Nanobody mutations against a HEAT repeat protein

The target is a HEAT repeat domain-containing protein from the TACK group: MSHVETKIIDEVAKILYENYVKEKSYSIIDRLSRVTNKELAVSALYEALRGIRNEEERAKFKEFIDIITEKLEKNDIYQIKLLALKALSGGG

The starting nanobody, numbered sequentially rather than by an antibody scheme, is: QVKLEESGGGLVQAGGSLRLSCAASGRTSSILATGWFRQTPGKERELVAAISSNGDNIHYADSVKGRFTISRDNAKSTVYLQMNSLKPEDTAVYYCAAAVPGYYTAYWGPGTQVTVSS

All structures and effects on binding here are computed predictions, not measurements.

Were the binder to carry asparagine in place of Tyr104 and leucine in place of Ala106, both in CDR3, how would it fare against the starting design?

Prediction: Likely better. Asn104 gives up the tyrosine's packing against target Met1, Ile9 and Gln79, but keeps its backbone hydrogen bond to Gln79, bonds to the backbone of Val4 and rests against Thr6. Leu106 offers target Leu82 more hydrophobic surface than alanine, while framework residues Phe37 and Leu47 reach target Leu85, and Trp108 reaches target Tyr78. Either mutation could be responsible, and both are carried forward in the running best.

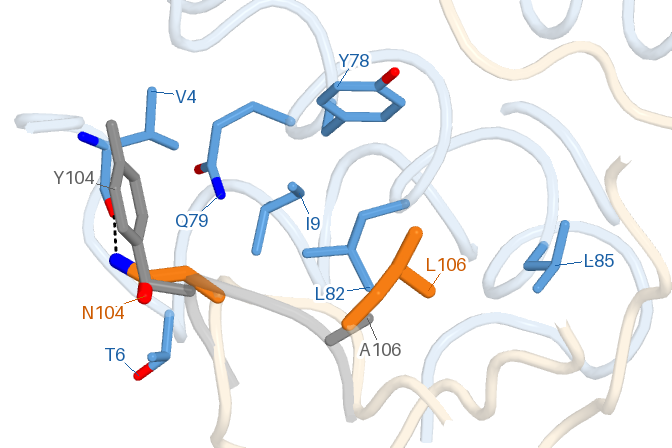
Asn104 and Leu106 near target Val4, Thr6, Gln79 and Leu82, with old side chains gray, new ones orange and target residues blue. Throughout, dashed lines are the polar contacts of just the one model drawn; a bond that most other predictions lack is treated as absent in the text.

Tighter or looser binding with glycine in place of Ser52 and isoleucine in place of Val100?

Prediction: Much looser, with no reliable placement of the binder. Ser52 in CDR2 lay against target Leu88, and the backbone of Val100 in CDR3 bonded to target Lys86. Glycine removes a side chain and may loosen its loop, but the two effects cannot be separated.

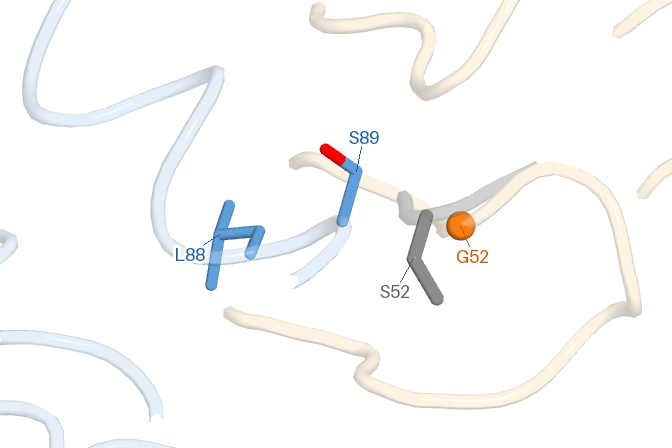
Glycine in place of Ser52, with target Leu88 and Ser89.

Is binding gained or reduced with phenylalanine in place of Leu32 and arginine in place of Asp56?

Prediction: Greatly reduced. Leu32 in CDR1 nestles among target Lys86, Ser89, Gly91 and Gly92, and phenylalanine loses the Lys86 contact. Arg56 keeps the backbone bond to target Lys24 but brings positive charge near that lysine, which may be unfavorable. Backbone bonds from binder Arg45 to target Tyr78 and binder Gly102 to target Asp10 also disappear.

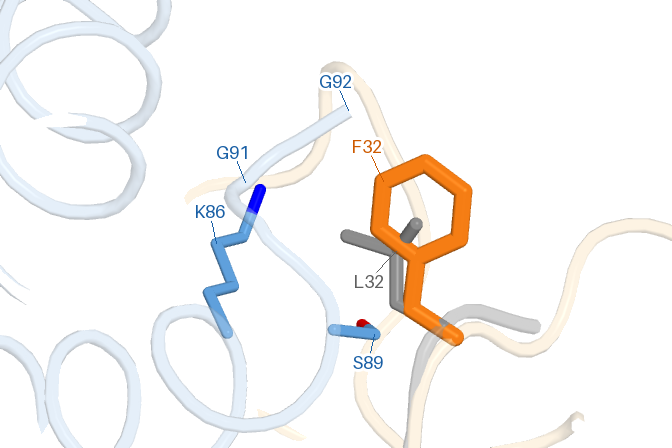
Phenylalanine in place of Leu32, with target Lys86, Ser89, Gly91 and Gly92.

Are glycine in place of Ala99 and isoleucine in place of Tyr103 together enhancing, neutral or detrimental to affinity?

Prediction: Strongly detrimental. Ala99 sets its methyl group against target Leu85 and Lys86, whereas glycine only grazes the helix, and binder Phe37 and Leu47 also lose Leu85. Ile103 retains the backbone bond to target Lys86. Lost packing around Leu85 is a plausible cause, though Gly99 is not tested alone.

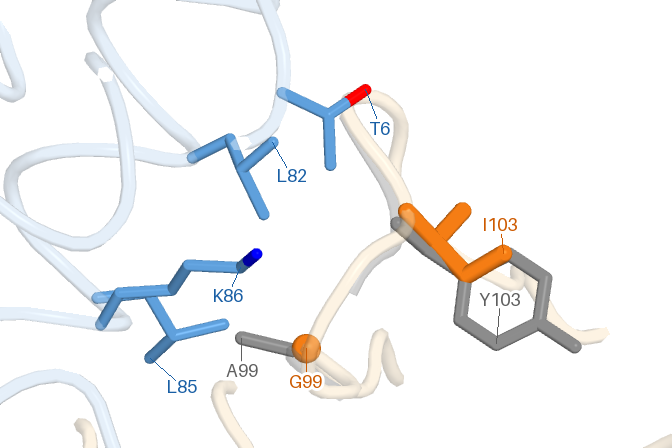
Gly99 and Ile103, with target Thr6, Leu82, Leu85 and Lys86.

What is the verdict on lysine in place of Leu32 and aspartate in place of Thr105: tighter, looser or the same?

Prediction: Far looser. Lys32 surrenders the leucine's packing and its backbone bond to target Ser89, perhaps because its charge sits poorly near target Lys86. Asp105, like the threonine, makes only glancing contact, near target Tyr78 and Leu82. Binder Phe37 also comes away from target Lys81 and Leu85.

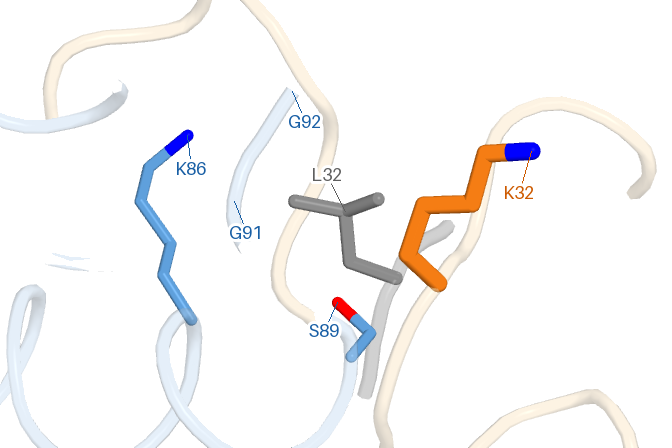
Lysine in place of Leu32, with target Lys86, Ser89, Gly91 and Gly92.

How would a candidate with tyrosine in place of Leu32 and isoleucine in place of Thr34 fare against the running best?

Prediction: Likely far worse. Tyr32 adds a hydrogen bond to the backbone of target Gly92 but loses the Lys86 contact and the backbone bond to Ser89. Binder residue 34 only brushes target Leu85 either way. Both aromatic replacements miss Lys86, suggesting that rings fit less well than leucine, although each comes with a second mutation.

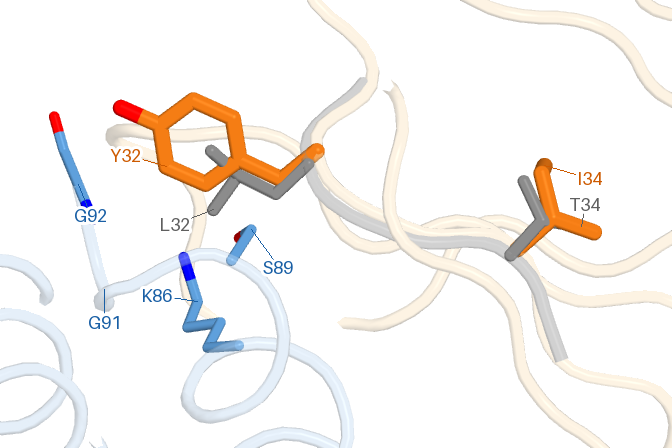
Tyr32 and Ile34, with target Lys86, Ser89, Gly91 and Gly92.

Tighter or looser after isoleucine in place of Leu106?

Prediction: Much looser, and the binder finds no dependable position. Leu106 lay against target Leu82. Isoleucine is equally large and similarly hydrophobic, but branches at the beta carbon, next to the backbone. Since this is the only mutation, shape appears to matter here beyond hydrophobicity.

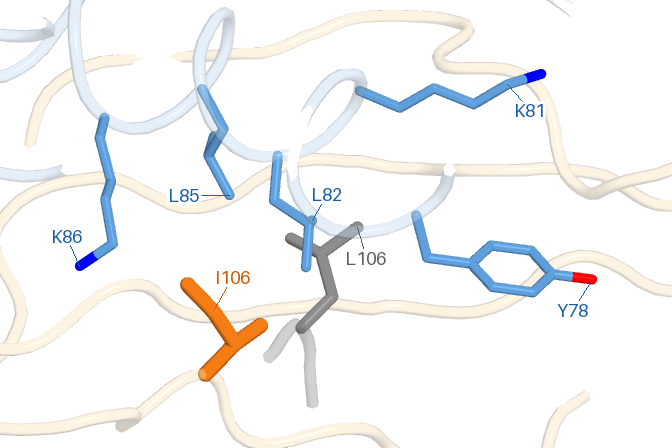
Isoleucine in place of Leu106, with target Tyr78, Lys81, Leu82, Leu85 and Lys86.

Is binding gained or reduced with glutamate in place of Asn57 and threonine in place of Leu106?

Prediction: Sharply reduced. Asn57 in CDR2 hydrogen-bonds to target Lys24, Tyr26 and the backbone of Leu88. Glutamate forms a salt bridge with Lys24 and keeps the Tyr26 bond, but loses the bond to Leu88. Thr106, also beta-branched, makes no lasting contact with the target. Both mutations may contribute.

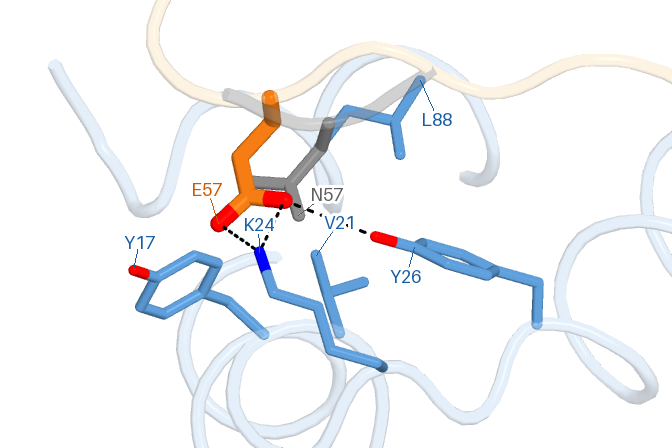
Glutamate in place of Asn57, with target Tyr17, Val21, Lys24, Tyr26 and Leu88.

How should aspartate in place of Ser53 with arginine in place of Pro101 be classified: enhancing, neutral or detrimental?

Prediction: Enhancing. Pro101 only skimmed the target, whereas the long arginine hydrogen-bonds to the backbone of Gly92, the target's last residue. Asp53, like the serine, is in faint contact with target Ser89. The new bond may help, but neither mutation is isolated, and backbone bonds from binder Leu32 and Val100 are lost. Both mutations join the running best.

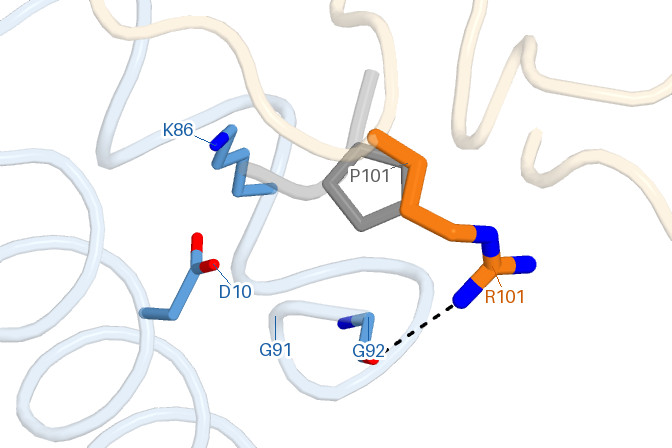
Arginine in place of Pro101, with target Asp10, Lys86, Gly91 and Gly92.

What is the verdict on isoleucine in place of His59: tighter, looser or the same?

Prediction: Tighter. His59 in CDR2 touched target Tyr26 and hydrogen-bonded to Asp30. Isoleucine abandons Asp30 and lies against Tyr26 and Leu88, suggesting that hydrophobic packing is worth more here than the polar bond. Binder Leu32 also recovers its backbone bond to target Ser89, and binder Asp53 now bonds to that serine. Ile59 is carried forward.

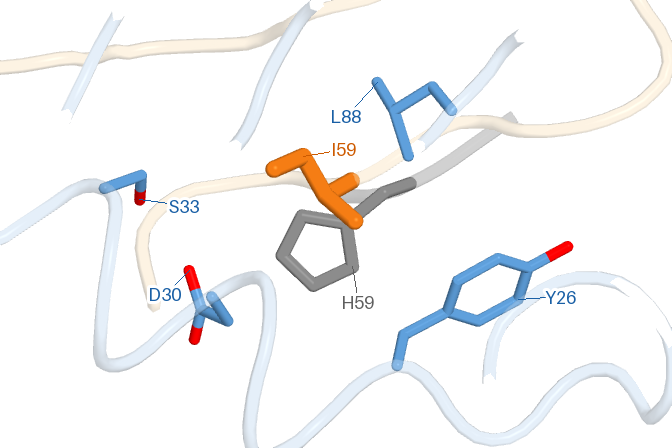
Isoleucine in place of His59, with target Tyr26, Asp30, Ser33 and Leu88.

Were the binder to carry leucine in place of Asn57 and tryptophan in place of Val100, how would it compare with the running best?

Prediction: Likely far worse, with no trustworthy binding geometry. Leucine resembles asparagine in size but cannot make its side-chain hydrogen bonds to target Lys24, Tyr26 and Leu88. Tryptophan adds considerable bulk where valine only grazed target Lys86. Either could be the cause.

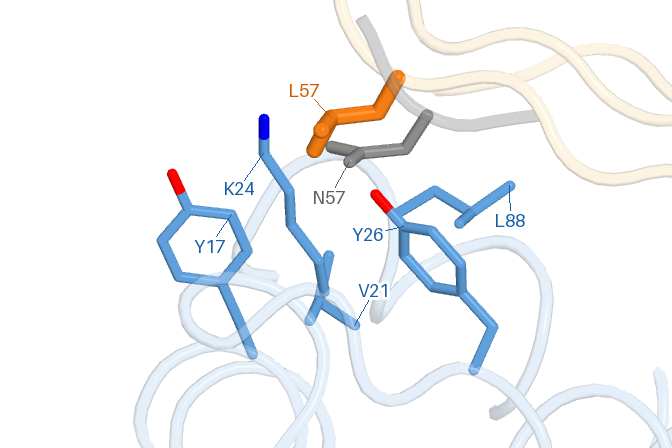
Leucine in place of Asn57, with target Tyr17, Val21, Lys24, Tyr26 and Leu88.

Tighter or looser with leucine in place of Ile58 and threonine in place of Leu106?

Prediction: Much looser. Binder residue 58 has only marginal contact with target Tyr26 before and after. Thr106 merely brushes target Tyr78 and Leu82, losing the leucine's packing. Position 106 is the likelier cause, given the result with isoleucine alone.

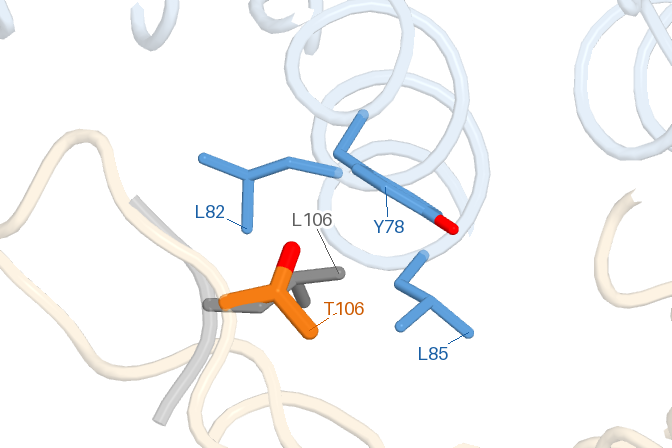
Threonine in place of Leu106, with target Tyr78, Leu82 and Leu85.

Is binding gained or reduced with serine in place of Asp56 and valine in place of Ile58?

Prediction: Neither; it is about unchanged. Residue 56 bonds to target Lys24 through its backbone, which serine does too, and residue 58 stays peripheral to target Tyr26. The aspartate's charge seems dispensable. The running best keeps Asp56 and Ile58.

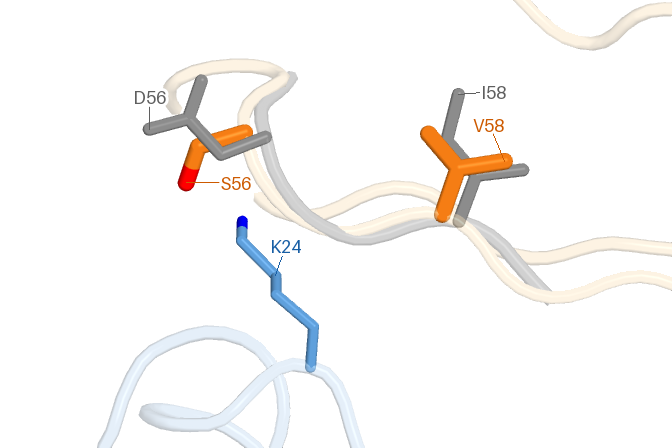
Ser56 and Val58, with target Lys24.

Are asparagine in place of Leu32 and valine in place of Gly35 enhancing, neutral or detrimental?

Prediction: Detrimental. Asn32 keeps target Lys86 and adds a hydrogen bond to Ser89, but loses Gly91 and Gly92. Val35 gains packing against target Leu85, while binder Ile59 slips off target Leu88. The added contacts apparently do not repay the lost ones, though neither mutation is tested separately.

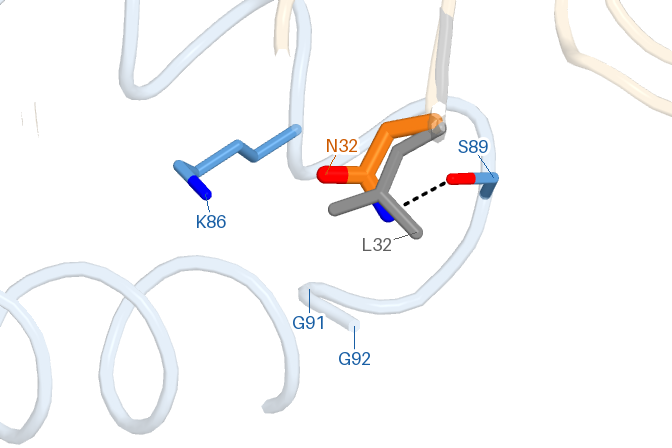
Asparagine in place of Leu32, with target Lys86, Ser89, Gly91 and Gly92.

What is the verdict on glutamate in place of Asn57 alone: tighter, looser or the same?

Prediction: Looser. Glutamate keeps the packing against target Val21, Tyr26 and Leu88, bonds to Tyr26 and forms a salt bridge with Lys24. However, it lacks the amide NH2 that can donate to a backbone carbonyl, and the hydrogen bond to Leu88 vanishes. That bond plausibly matters more than the charge pair.

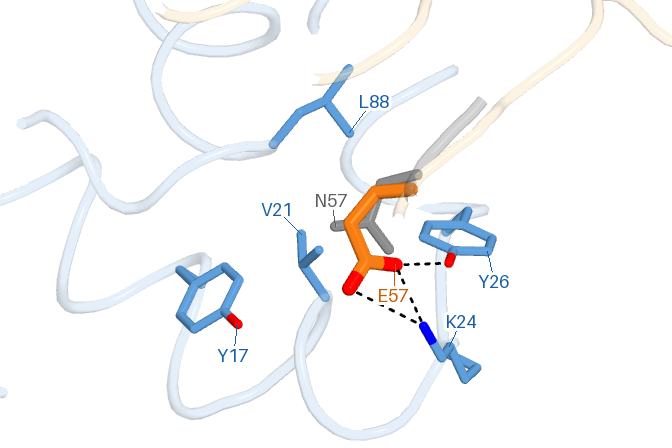
Glutamate in place of Asn57, with target Tyr17, Val21, Lys24, Tyr26 and Leu88.

How would the running best fare with proline in place of Arg101 and tyrosine in place of Asn104, restoring both starting residues?

Prediction: Likely worse. Proline loses the arginine's contact with target Gly92. Tyrosine touches target His3 and keeps the backbone bond to Gln79, but gives up Val4 and Thr6. Backbone bonds return at binder Val100 and Gly102 without making up the difference. At least one of Arg101 and Asn104 therefore seems useful.

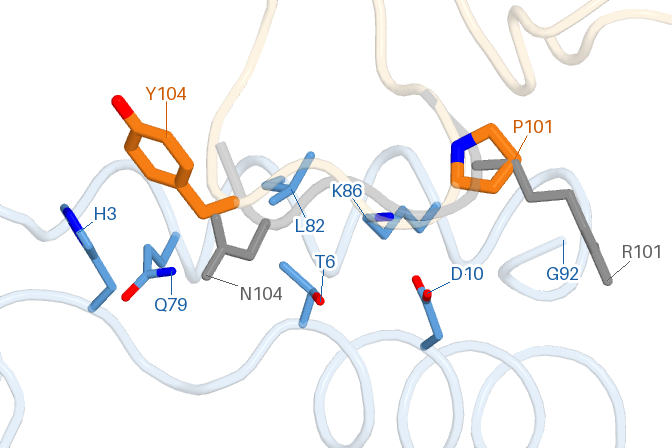
Pro101 and Tyr104, with target His3, Thr6, Asp10, Gln79, Leu82, Lys86 and Gly92.

Tighter or looser after isoleucine in place of Asn57 and glutamine in place of Val100?

Prediction: Far looser. Ile57 still touches target Val21 and Tyr26 but loses all of the asparagine's hydrogen bonds, and binder Asp56 lets go of target Lys24. Gln100 stays as marginal to target Lys86 as valine. The lost polar network is the likelier cause, and a new salt bridge between binder Glu46 and target Arg34 does not offset it.

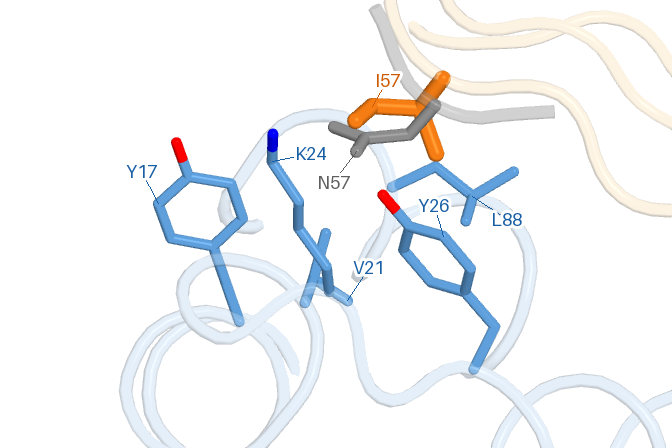
Isoleucine in place of Asn57, with target Tyr17, Val21, Lys24, Tyr26 and Leu88.

Is binding gained or reduced with threonine in place of Tyr103?

Prediction: Neither, really. Residue 103 bonds to target Lys86 through its backbone, and threonine preserves this, so the ring seems to add little. Binder Asp53 loses its bond to target Ser89 at no evident cost. The result also points toward Gly99 as the trouble in the earlier pairing with Ile103. The running best retains Tyr103.

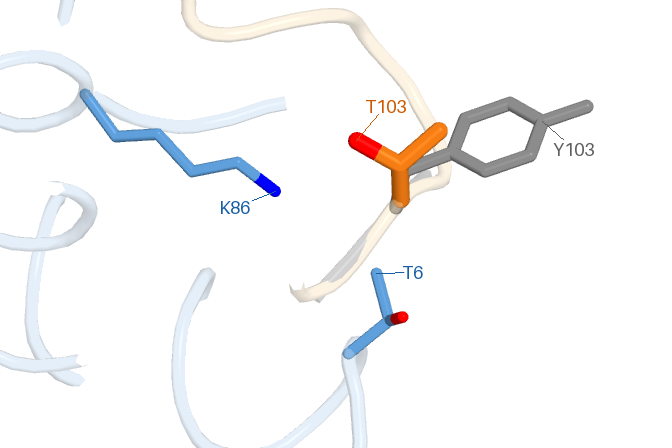
Threonine in place of Tyr103, with target Thr6 and Lys86.

The best design overall carries Asp53, Ile59, Arg101, Asn104 and Leu106. It is predicted to bind far better than the start, with a confidently modelled interface: QVKLEESGGGLVQAGGSLRLSCAASGRTSSILATGWFRQTPGKERELVAAISDNGDNIIYADSVKGRFTISRDNAKSTVYLQMNSLKPEDTAVYYCAAAVRGYNTLYWGPGTQVTVSS

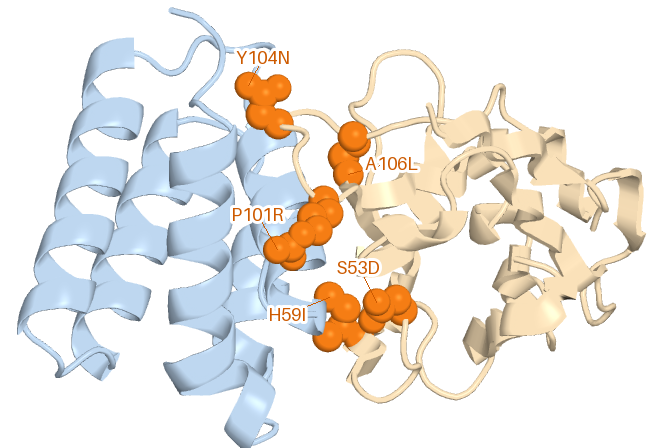
The final complex, with the target pale blue, the binder pale orange and side chains that differ from the start as orange spheres.

The predictions favor hydrophobic cover along the target helix from Tyr78 to Ser89. That means leucine at binder position 106 against target Leu82, Ala99 with framework Phe37 and Leu47 against target Leu85, and isoleucine at 59 against target Tyr26 and Leu88. Binder Leu32 is preferred near the target's C-terminus, although its aromatic, charged and polar replacements all come with other mutations.

Around that core, the predictions favor polar side chains that reach the target's backbone: Asn57 bonding to Leu88 as well as to Lys24 and Tyr26, and, less certainly, Asn104 near Val4 and Arg101 near Gly92. Binder positions 56 and 103 bond through their own backbones and accept serine and threonine. The predictions disfavor beta-branched residues at 106, acidic or hydrophobic replacements at 57 and, tentatively, glycine at 52 or 99.